How does a small protein grip a surface that is already comfortable in water? That is the problem posed by this site on an SMI1/KNR4 family protein from Curtobacterium. It offers acidic loops, helices studded with amides, and a few hydrophobic side chains. Whenever a binder covers a polar group, it displaces water and has to offer something in return.

Here is the target: MDSALRYELVESEASRVSRPPEAHRRATVRERRLTTVEERQVEVLLIAPEGFQYPERFQRALAQDPLPDIDPFMWTSEDENQTKNWVDIVGEQYPARSLVPFAKQQDTDDVFCFDGGDHSGNPPVLIIHTFASPGTEYRGQWTSFDVWWEEMEEHRAAWLTEQEED

And here is our starting design, a helical minibinder of 71 residues: MTKIEKKIKKHKKVYLEGFEEITDELYEMMQKMQDLLIKFPDDKEFLELYFDKLEKVYFKFYRAKKKIRRI

Modelled complex:
């Protein structure tokens, strides 16, 4: 279920054959917008596996308004309901894992997930290559969110330098 | 501030509204490709050729939207 949240509220904006939404407007009856701090905090609690504890640094990032800019990565919580969409995608494709997605690398199929089976409050961060055949999706990990954050910032700094050259 | 950035700032609301609509449409197209990828996992090599291109276009507009917002 990669986009179930959009299916639940969305009217089609594309010119394909579709069932118009009740209001028969583009998603304008529903607004896709940046999340508020409260919306993000509620959403991640709803999708957490029983007993799972989010790392403190992640919780502090979610509490910022706006969310910290992490291009070329993206927070799954940045847009309304994207966290649930990614939880549904990885859950459908990799049901043998307990994955808690929180970010995605832009321009790739790589999603960053906490290991939901680690309830210590400091779980590792897994790289999950979405749409890979089950059993081939794992592409590495960091031991914690703090380590991921440091490597994300190094990647971003290099990426920003490359963008100035373009 | 460049000449282009000054023009964008003057019409910022219109630019943001337009780019938000474009990114919403592109994201919906991506979701349809994701549905196909899930439904036909054996055809992944073929479907990914087109999904990857669409995803790259989406993120270019996504980043442009964020740049406009900062102006």
């Amino acid at each position: 279920m990669d986009s179930a949240l959009r299916y639940e509220l969305v009217e089609s904006e594309a010119s394909r054959v579709s069932r118009p939404p009740e209001a028969h407007r583009r998603a304008t009856v529903r607004e896709r917008r940046l999340t508020t701090v409260e919306e993000r905090q509620v959403e991640v609690l709803l999708i957490a596996p029983e007993g799972f504890q989010y790392p403190e640094r992640f919780q502090r990032a979610l509490a910022q308004d706006p969310l910290p800019d992490i291009d070329p990565f993206m927070w799954t919580s940045e847009d309304e309901n994207q966290t649930k969409n990614w939880v549904d995608i990885v859950g459908e494709q990799y049901p043998a894992r307990s994955l808690v997605p929180f970010a995605k690398q832009q321009d790739t199929d790589d999603v960053f997930c906490f290991d939901g089976g680690d309830h210590s409050g400091n779980p590792p961060v897994l790289i999950i290559h979405t749409f890979a055949s089950p059993g081939t999706e794992y592409r590495g990990q960091w031991t914690s969110f703090d380590v991921w954050w440091e490597e994300m910032e190094e990647h971003r700094a290099a990426w920003l330098t490359e963008q100035e050259e373009d | 501030m460049t000449k282009i950035e000054k023009k964008i700032k003057k019409h910022k609301k219109v630019y943001l509204e337009g780019f938000e609509e474009i990114t919403d449409e592109l994201y919906e197209m991506m979701q349809k490709m994701q549905d196909l990828l899930i439904k036909f996992p054996d055809d992944k090599e073929f479907l990914e050729l087109y999904f990857d291109k669409l995803e790259k276009v989406y993120f270019k507009f996504y980043r442009a939207k964020k740049k406009i917002r900062r102006i």

Every structure and binding effect we discuss is a computed prediction, with no measurement behind it. Each design is made from, and compared with, the best one so far, which I call the template.

## Design 1: Y27F

Y27F leaves the binder's predicted hold on the target tighter than at the start. Position 27 lies in the binder's first helix, where tyrosine rests against the target's Q82. Phenylalanine keeps that contact and also meets N81 and N85 on the same target helix. Only a hydroxyl has gone, so a reasonable inference is that the bare ring settles more easily against these amides. We carry Y27F forward.

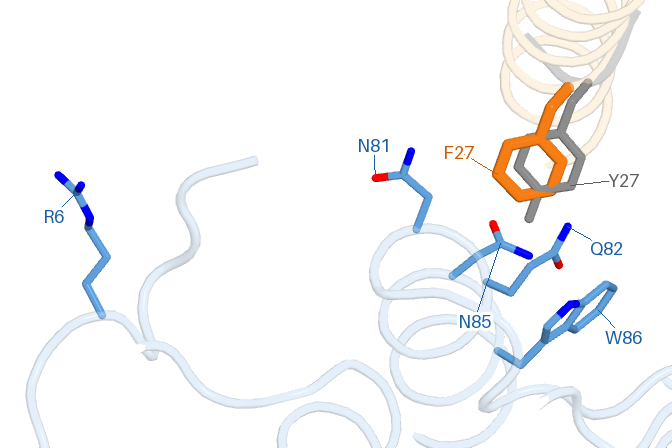
Y27F, with the old side chain in gray, the new one in orange, and target residues including N81, Q82 and N85 in blue. The close-ups each come from a single predicted structure, whose polar contacts are dashed; only those that persist from model to model count as bonds in the text.

## Design 2: F59Y

F59Y greatly destabilizes the modelled complex. In the binder's second helix, F59 lies against the target's M74, K104, Q106 and D107. Tyrosine retains only Q106 and D107, and the binder docks differently. Perhaps this template cannot accommodate the added hydroxyl, although with the whole binder moving we cannot blame any particular lost contact. The template stays as it is.

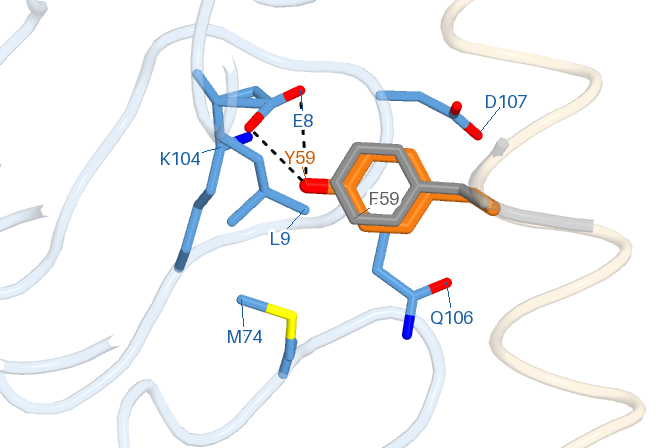
F59Y near target M74, K104, Q106 and D107, with the old binder superimposed on the new pose.

## Design 3: K44L

For the K44L variant, the predicted strength of binding stays about the same. This lysine in the second helix only grazes the target's F131 and A132, and leucine just brushes F131. A hydrophobic side chain pays off when it buries surface, and here it apparently buries little. We keep K44.

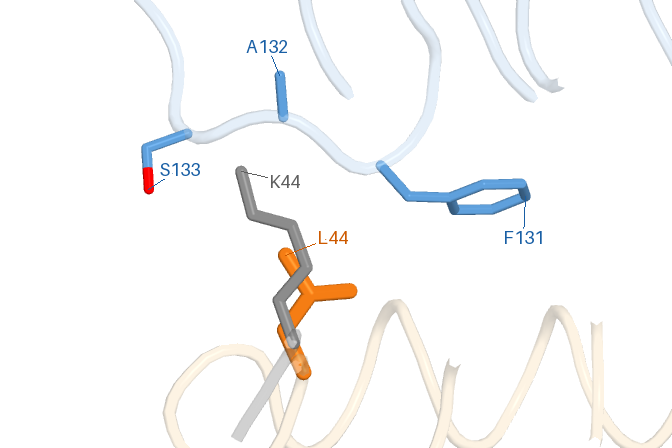
K44L beside target F131, A132 and S133.

## Design 4: R63I

R63I leaves the computed hold far looser. Consider how much this arginine does from the second helix: it lies against the target's D71 and W159, hydrogen-bonds to Q106 and forms a salt bridge with D107. Isoleucine is short and uncharged, and its side chain cannot donate a hydrogen bond. The variant cannot be placed reliably on the target, so the loss of those interactions is a likely explanation that we cannot inspect. R63 stays.

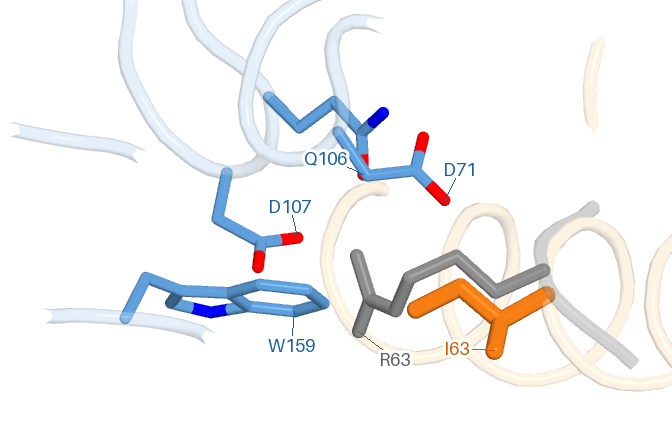
R63I, with the variant overlaid on the earlier pose, among target D71, Q106, D107 and W159.

## Design 5: F27M

F27M is predicted to destabilize the complex severely. Where the binder's phenylalanine spans the target's N81, Q82 and N85, methionine reaches only Q82. Hydrogen bonds elsewhere disappear too, from binder Q31 to target N85 and from binder Y58 to target Q82. I infer that being hydrophobic is not enough here, and that a rigid ring may help keep neighbouring groups aligned. We keep F27.

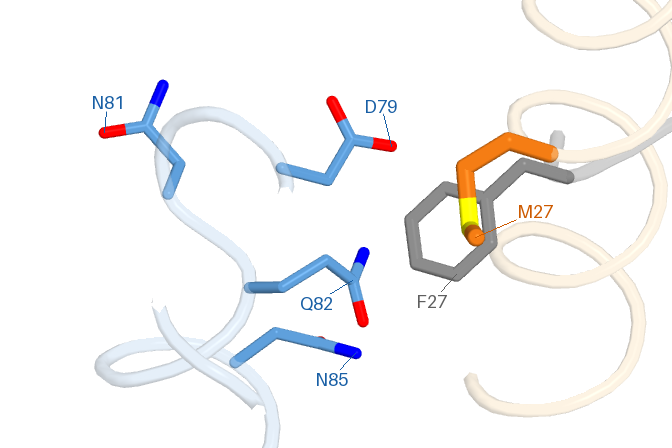
F27M alongside target N81, Q82 and N85.

## Design 6: Q34E

With Q34E, the expected strength of binding shrinks. Q34, in the first helix, sits against the target's hydrophobic I89 and F131. The glutamate variant adopts another pose, in which E34 touches target R25 and hydrogen-bonds to the backbone of R26. The side chains have nearly the same shape, so the likely trouble is a charge beside a nonpolar patch. The substitution is set aside.

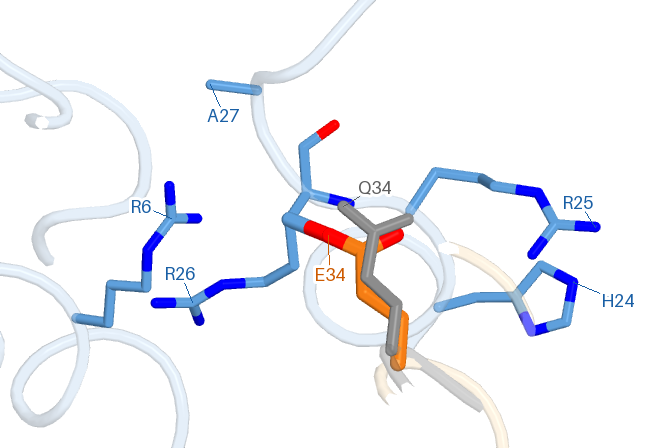
Q34E near target R25 and R26, with the old binder superimposed on the new pose.

## Design 7: F59I

F59I loosens the modelled hold. Isoleucine still touches the target's Q106 and D107 but gives up M74 and K104. The effects spread: among other changes, binder Y58 and K65 gain polar interactions with target D79, while binder R63 loses its salt bridge with D107. In this template, phenylalanine seems to fit the space better, and the new contacts apparently do not compensate. The template is unchanged.

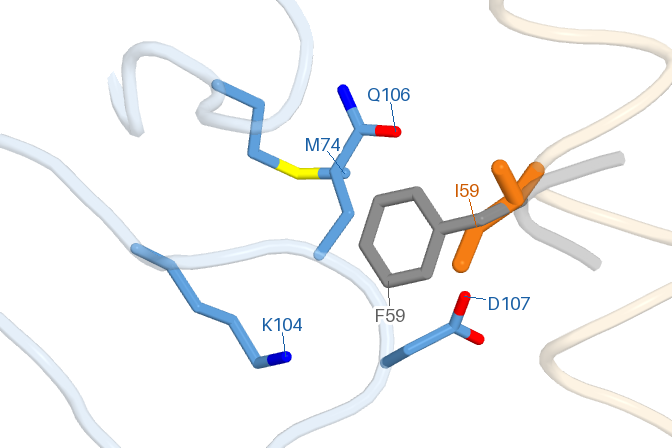
F59I among target M74, K104, Q106 and D107.

## Design 8: Y62W

Y62W destabilizes the predicted complex. From the second helix, either ring contacts the target's M74, E78 and Q106, but only tyrosine hydrogen-bonds to E78. The variant does gain a salt bridge from binder K65 to target D79, and a hydrogen bond from binder R70 to the backbone of target L67. Even so, a hydroxyl well placed for a carboxylate may be worth more than these and a larger ring. Y62 stays.

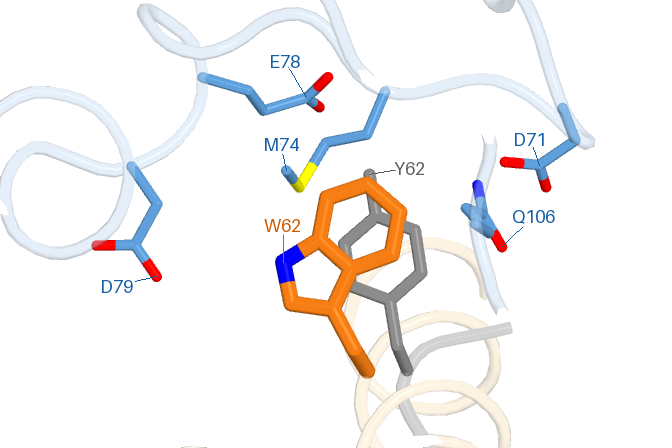
Y62W beside target M74, E78 and Q106.

## Design 9: K44A+R63Y

For K44A+R63Y, the computed strength of binding falls sharply, and no dependable pose emerges. Alanine shortens a binder side chain that only skims the target's F131 and A132. Tyrosine replaces the arginine that engages target D71, Q106, D107 and W159. We might suspect position 63, but this pair alone cannot separate the effects. Neither substitution is kept.

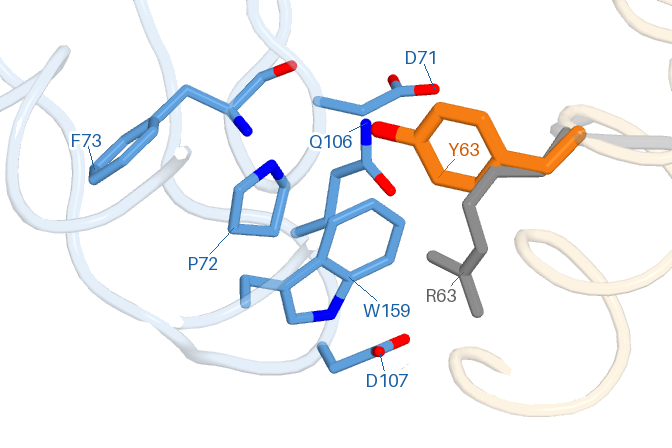
R63Y from the paired variant, overlaid on the earlier pose, near target D71, Q106, D107 and W159.

## Design 10: R63Y

R63Y alone leaves the predicted hold far looser, again with no trustworthy placement. So this substitution is sufficient for a large loss, without K44A. Tyrosine offers bulk and a hydrogen-bond donor, but it cannot form a salt bridge with the target's D107. Together with the isoleucine result, that suggests this acidic spot favors arginine's combination of reach and positive charge. We keep R63.

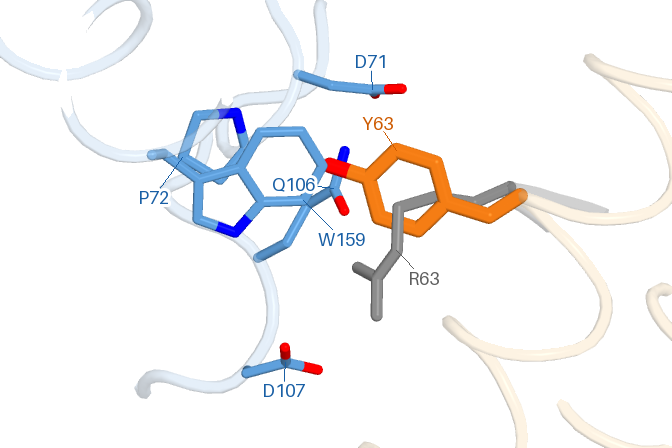
R63Y, overlaid on the earlier pose, with target D71, P72, Q106, D107 and W159.

## Design 11: Q34S+E55R

Q34S+E55R strongly destabilizes the computed complex. In the first helix, serine keeps contact with the target's F131 but loses I89. In the second, E55 has a salt bridge with target K104 but sits near the like charge of D109. Arginine pairs with D109 instead, touches T108 and hydrogen-bonds to the backbone of D107.

That sounds attractive locally, yet the binder shifts. It gains salt bridges to target D79, while its F27, Q31 and I38 lose their respective interactions with N81, N85 and F131. Disturbing the first helix may be the cost, though we cannot assign it to either substitution. Both are dropped.

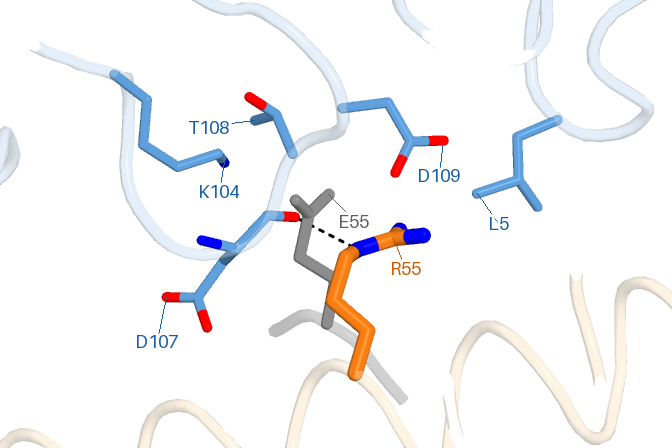
E55R among target K104, D107, T108 and D109.

## Design 12: F51Y

With F51Y, the predicted strength of binding grows. This ring in the second helix leans on the target's F131 both before and after, so the contacts do not explain the gain. A hydroxyl could suit the partly polar surroundings, but that is conjecture. F51Y joins Y27F in the template.

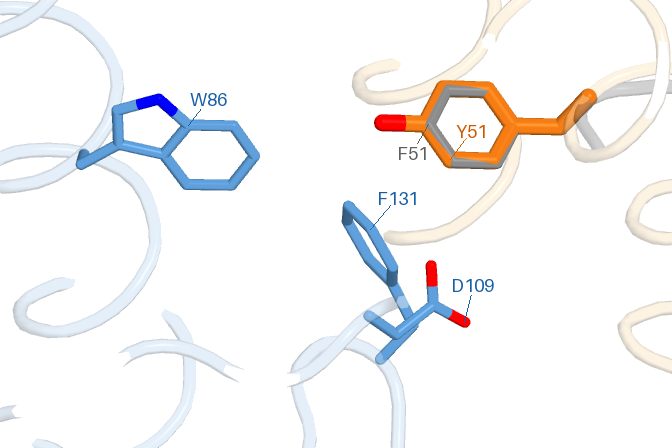
F51Y near target W86, D109 and F131, with the old binder superimposed on the new pose.

## Design 13: E48K+F59Y

E48K+F59Y leaves the modelled hold tighter. In the second helix, E48 places a negative charge near the target's D109, and lysine turns that repulsion into a salt bridge. Meanwhile, tyrosine at binder position 59 keeps target Q106 and D107 and loses M74 and K104.

Recall that F59Y alone fares very poorly in an earlier template. The charge reversal is an appealing explanation for the difference, but E48K is not tested alone, and the background now includes Y51. The credit belongs to the pair, and we carry both forward.

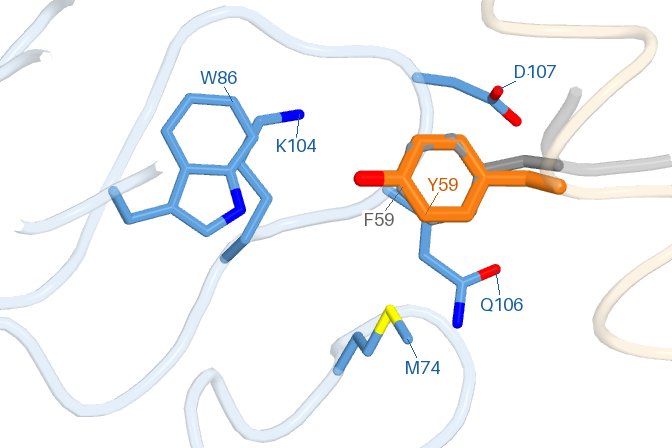
F59Y among target M74, W86, K104, Q106 and D107.

## Design 14: E55Q+Y59F

E55Q+Y59F leaves the predicted stability of the complex essentially unchanged. Glutamine trades the salt bridge with the target's K104 for a hydrogen bond and removes the repulsion with D109. Phenylalanine recovers target M74 and K104, while binder I38 loses touch with target F131. Gains and losses may cancel, or each may simply be small. The template keeps E55 and Y59.

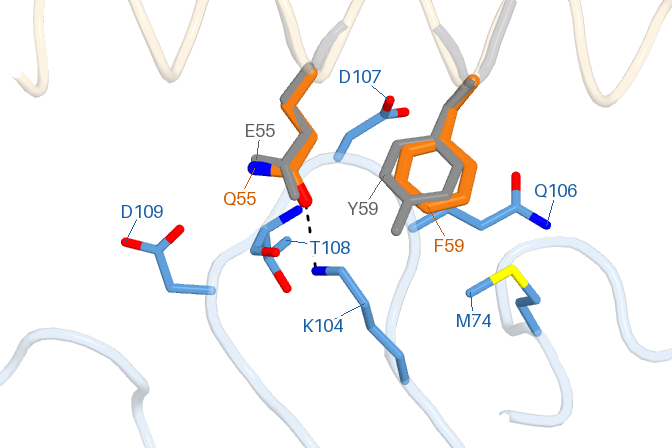
E55Q+Y59F near target M74, K104, D107 and D109, with the old binder superimposed on the new pose.

## Design 15: L37Y

For the L37Y variant, the computed strength of binding declines. Either side chain reaches the target's F131 from the first helix, but with tyrosine there, the binder's I38 and K44 no longer touch that ring. The larger residue plausibly crowds out neighbours that share the same partner. We keep L37.

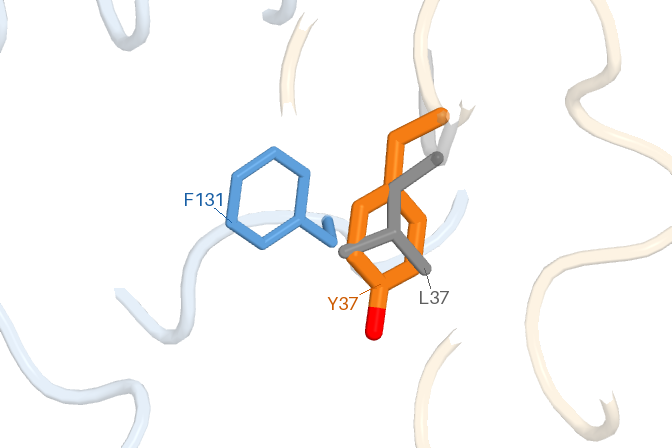
L37Y beside target F131.

## Design 16: Q31D

Q31D leaves the expected hold looser. From the first helix, glutamine hydrogen-bonds to the target's N85, whereas aspartate hardly reaches it. Aspartate is shorter by a carbon and has a negative charge in place of the amide donor, and either difference could account for the loss. Q31 stays.

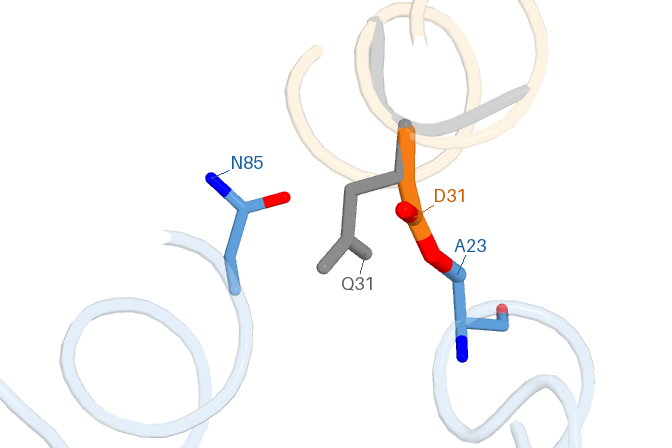
Q31D near target A23 and N85, with the old binder superimposed on the new pose.

## Design 17: Y59R

Y59R is predicted to destabilize the complex greatly. The binder's tyrosine rests against the target's Q106 and D107, while the arginine variant has no reliable pose to examine. Losing the aromatic ring may be costly, as may bringing a positive charge near target K104. An acid in the neighbourhood is evidently no guarantee that arginine will suit a position. We keep Y59.

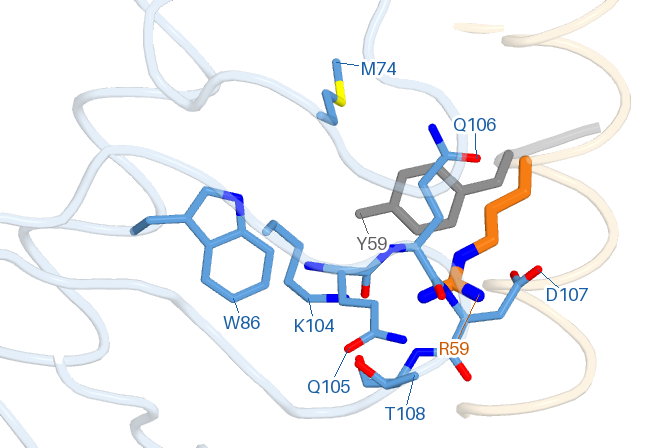
Y59R, overlaid on the earlier pose, among target M74, K104, Q106 and D107.

## Design 18: Y58N

With Y58N, the modelled strength of binding drops steeply. Tyrosine extends from the second helix to hydrogen-bond with the target's Q82, and asparagine scarcely gets there. The binder shifts: its Q31 and Q34 lose their hydrogen bonds to target N85, and its I38 leaves target Q93. Binder F27 gains contact with target W86, but binder E20 ends up near the acidic D79 and E80 of the target. Tyrosine's length probably helps set the position of the whole binder, and we keep it.

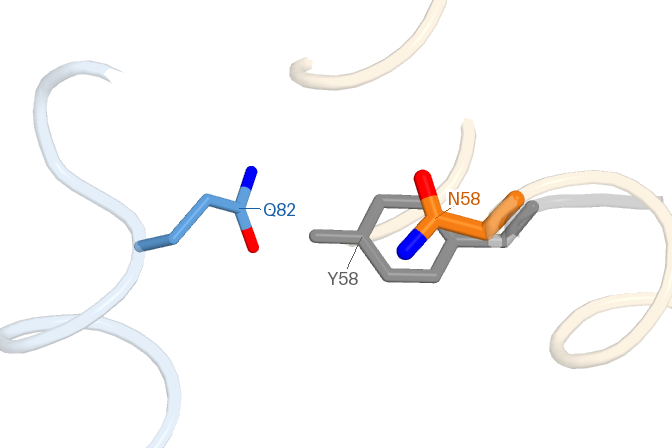
Y58N beside target Q82, with the old binder superimposed on the new pose.

## What this target wants

The best overall is design 13, which carries Y27F+E48K+F51Y+F59Y relative to the start. Its predicted binding is far better than the starting design's, and its interface is modelled with confidence.

Here is its sequence: MTKIEKKIKKHKKVYLEGFEEITDELFEMMQKMQDLLIKFPDDKEFLKLYYDKLEKVYYKFYRAKKKIRRI

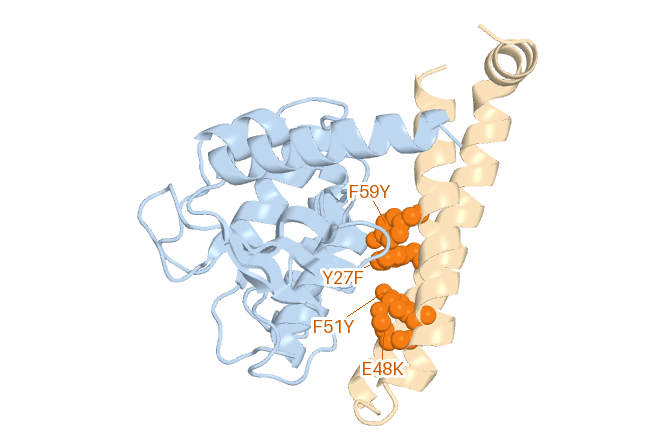
The whole final complex, with the target in pale blue, the binder in pale orange, and side chains that differ from the start as orange spheres.

Along the target's amide-rich helix, the predictions favor phenylalanine at binder position 27, supported by polar side chains long enough to reach their partners: binder Q31 and Q34 for target N85, and binder Y58 for target Q82. Around the target's F131, they favor a close-fitting group made of the binder's Q34, L37, I38 and Y51. Nearby position 44 appears more forgiving, at least of leucine.

Along the acidic loops, the favored design places its positive charges precisely. Binder R63 pairs with target D107 and tolerates neither replacement tried. Binder K48 faces target D109, while K66 and R70, never varied here, pair with target D69. Binder Y62 supplies a hydroxyl for target E78. Position 59 does best with an aromatic ring, though tyrosine is favored only in a design that also has K48 and Y51.

Finally, the predictions argue against acids at binder positions 31 and 34, bulkier rings at 37 and 62, methionine at 27, a short side chain at 58, and isoleucine or arginine at 59. They favor keeping the surrounding contacts intact, since even a new salt bridge can come with weaker computed binding when the rest of the interface gives way.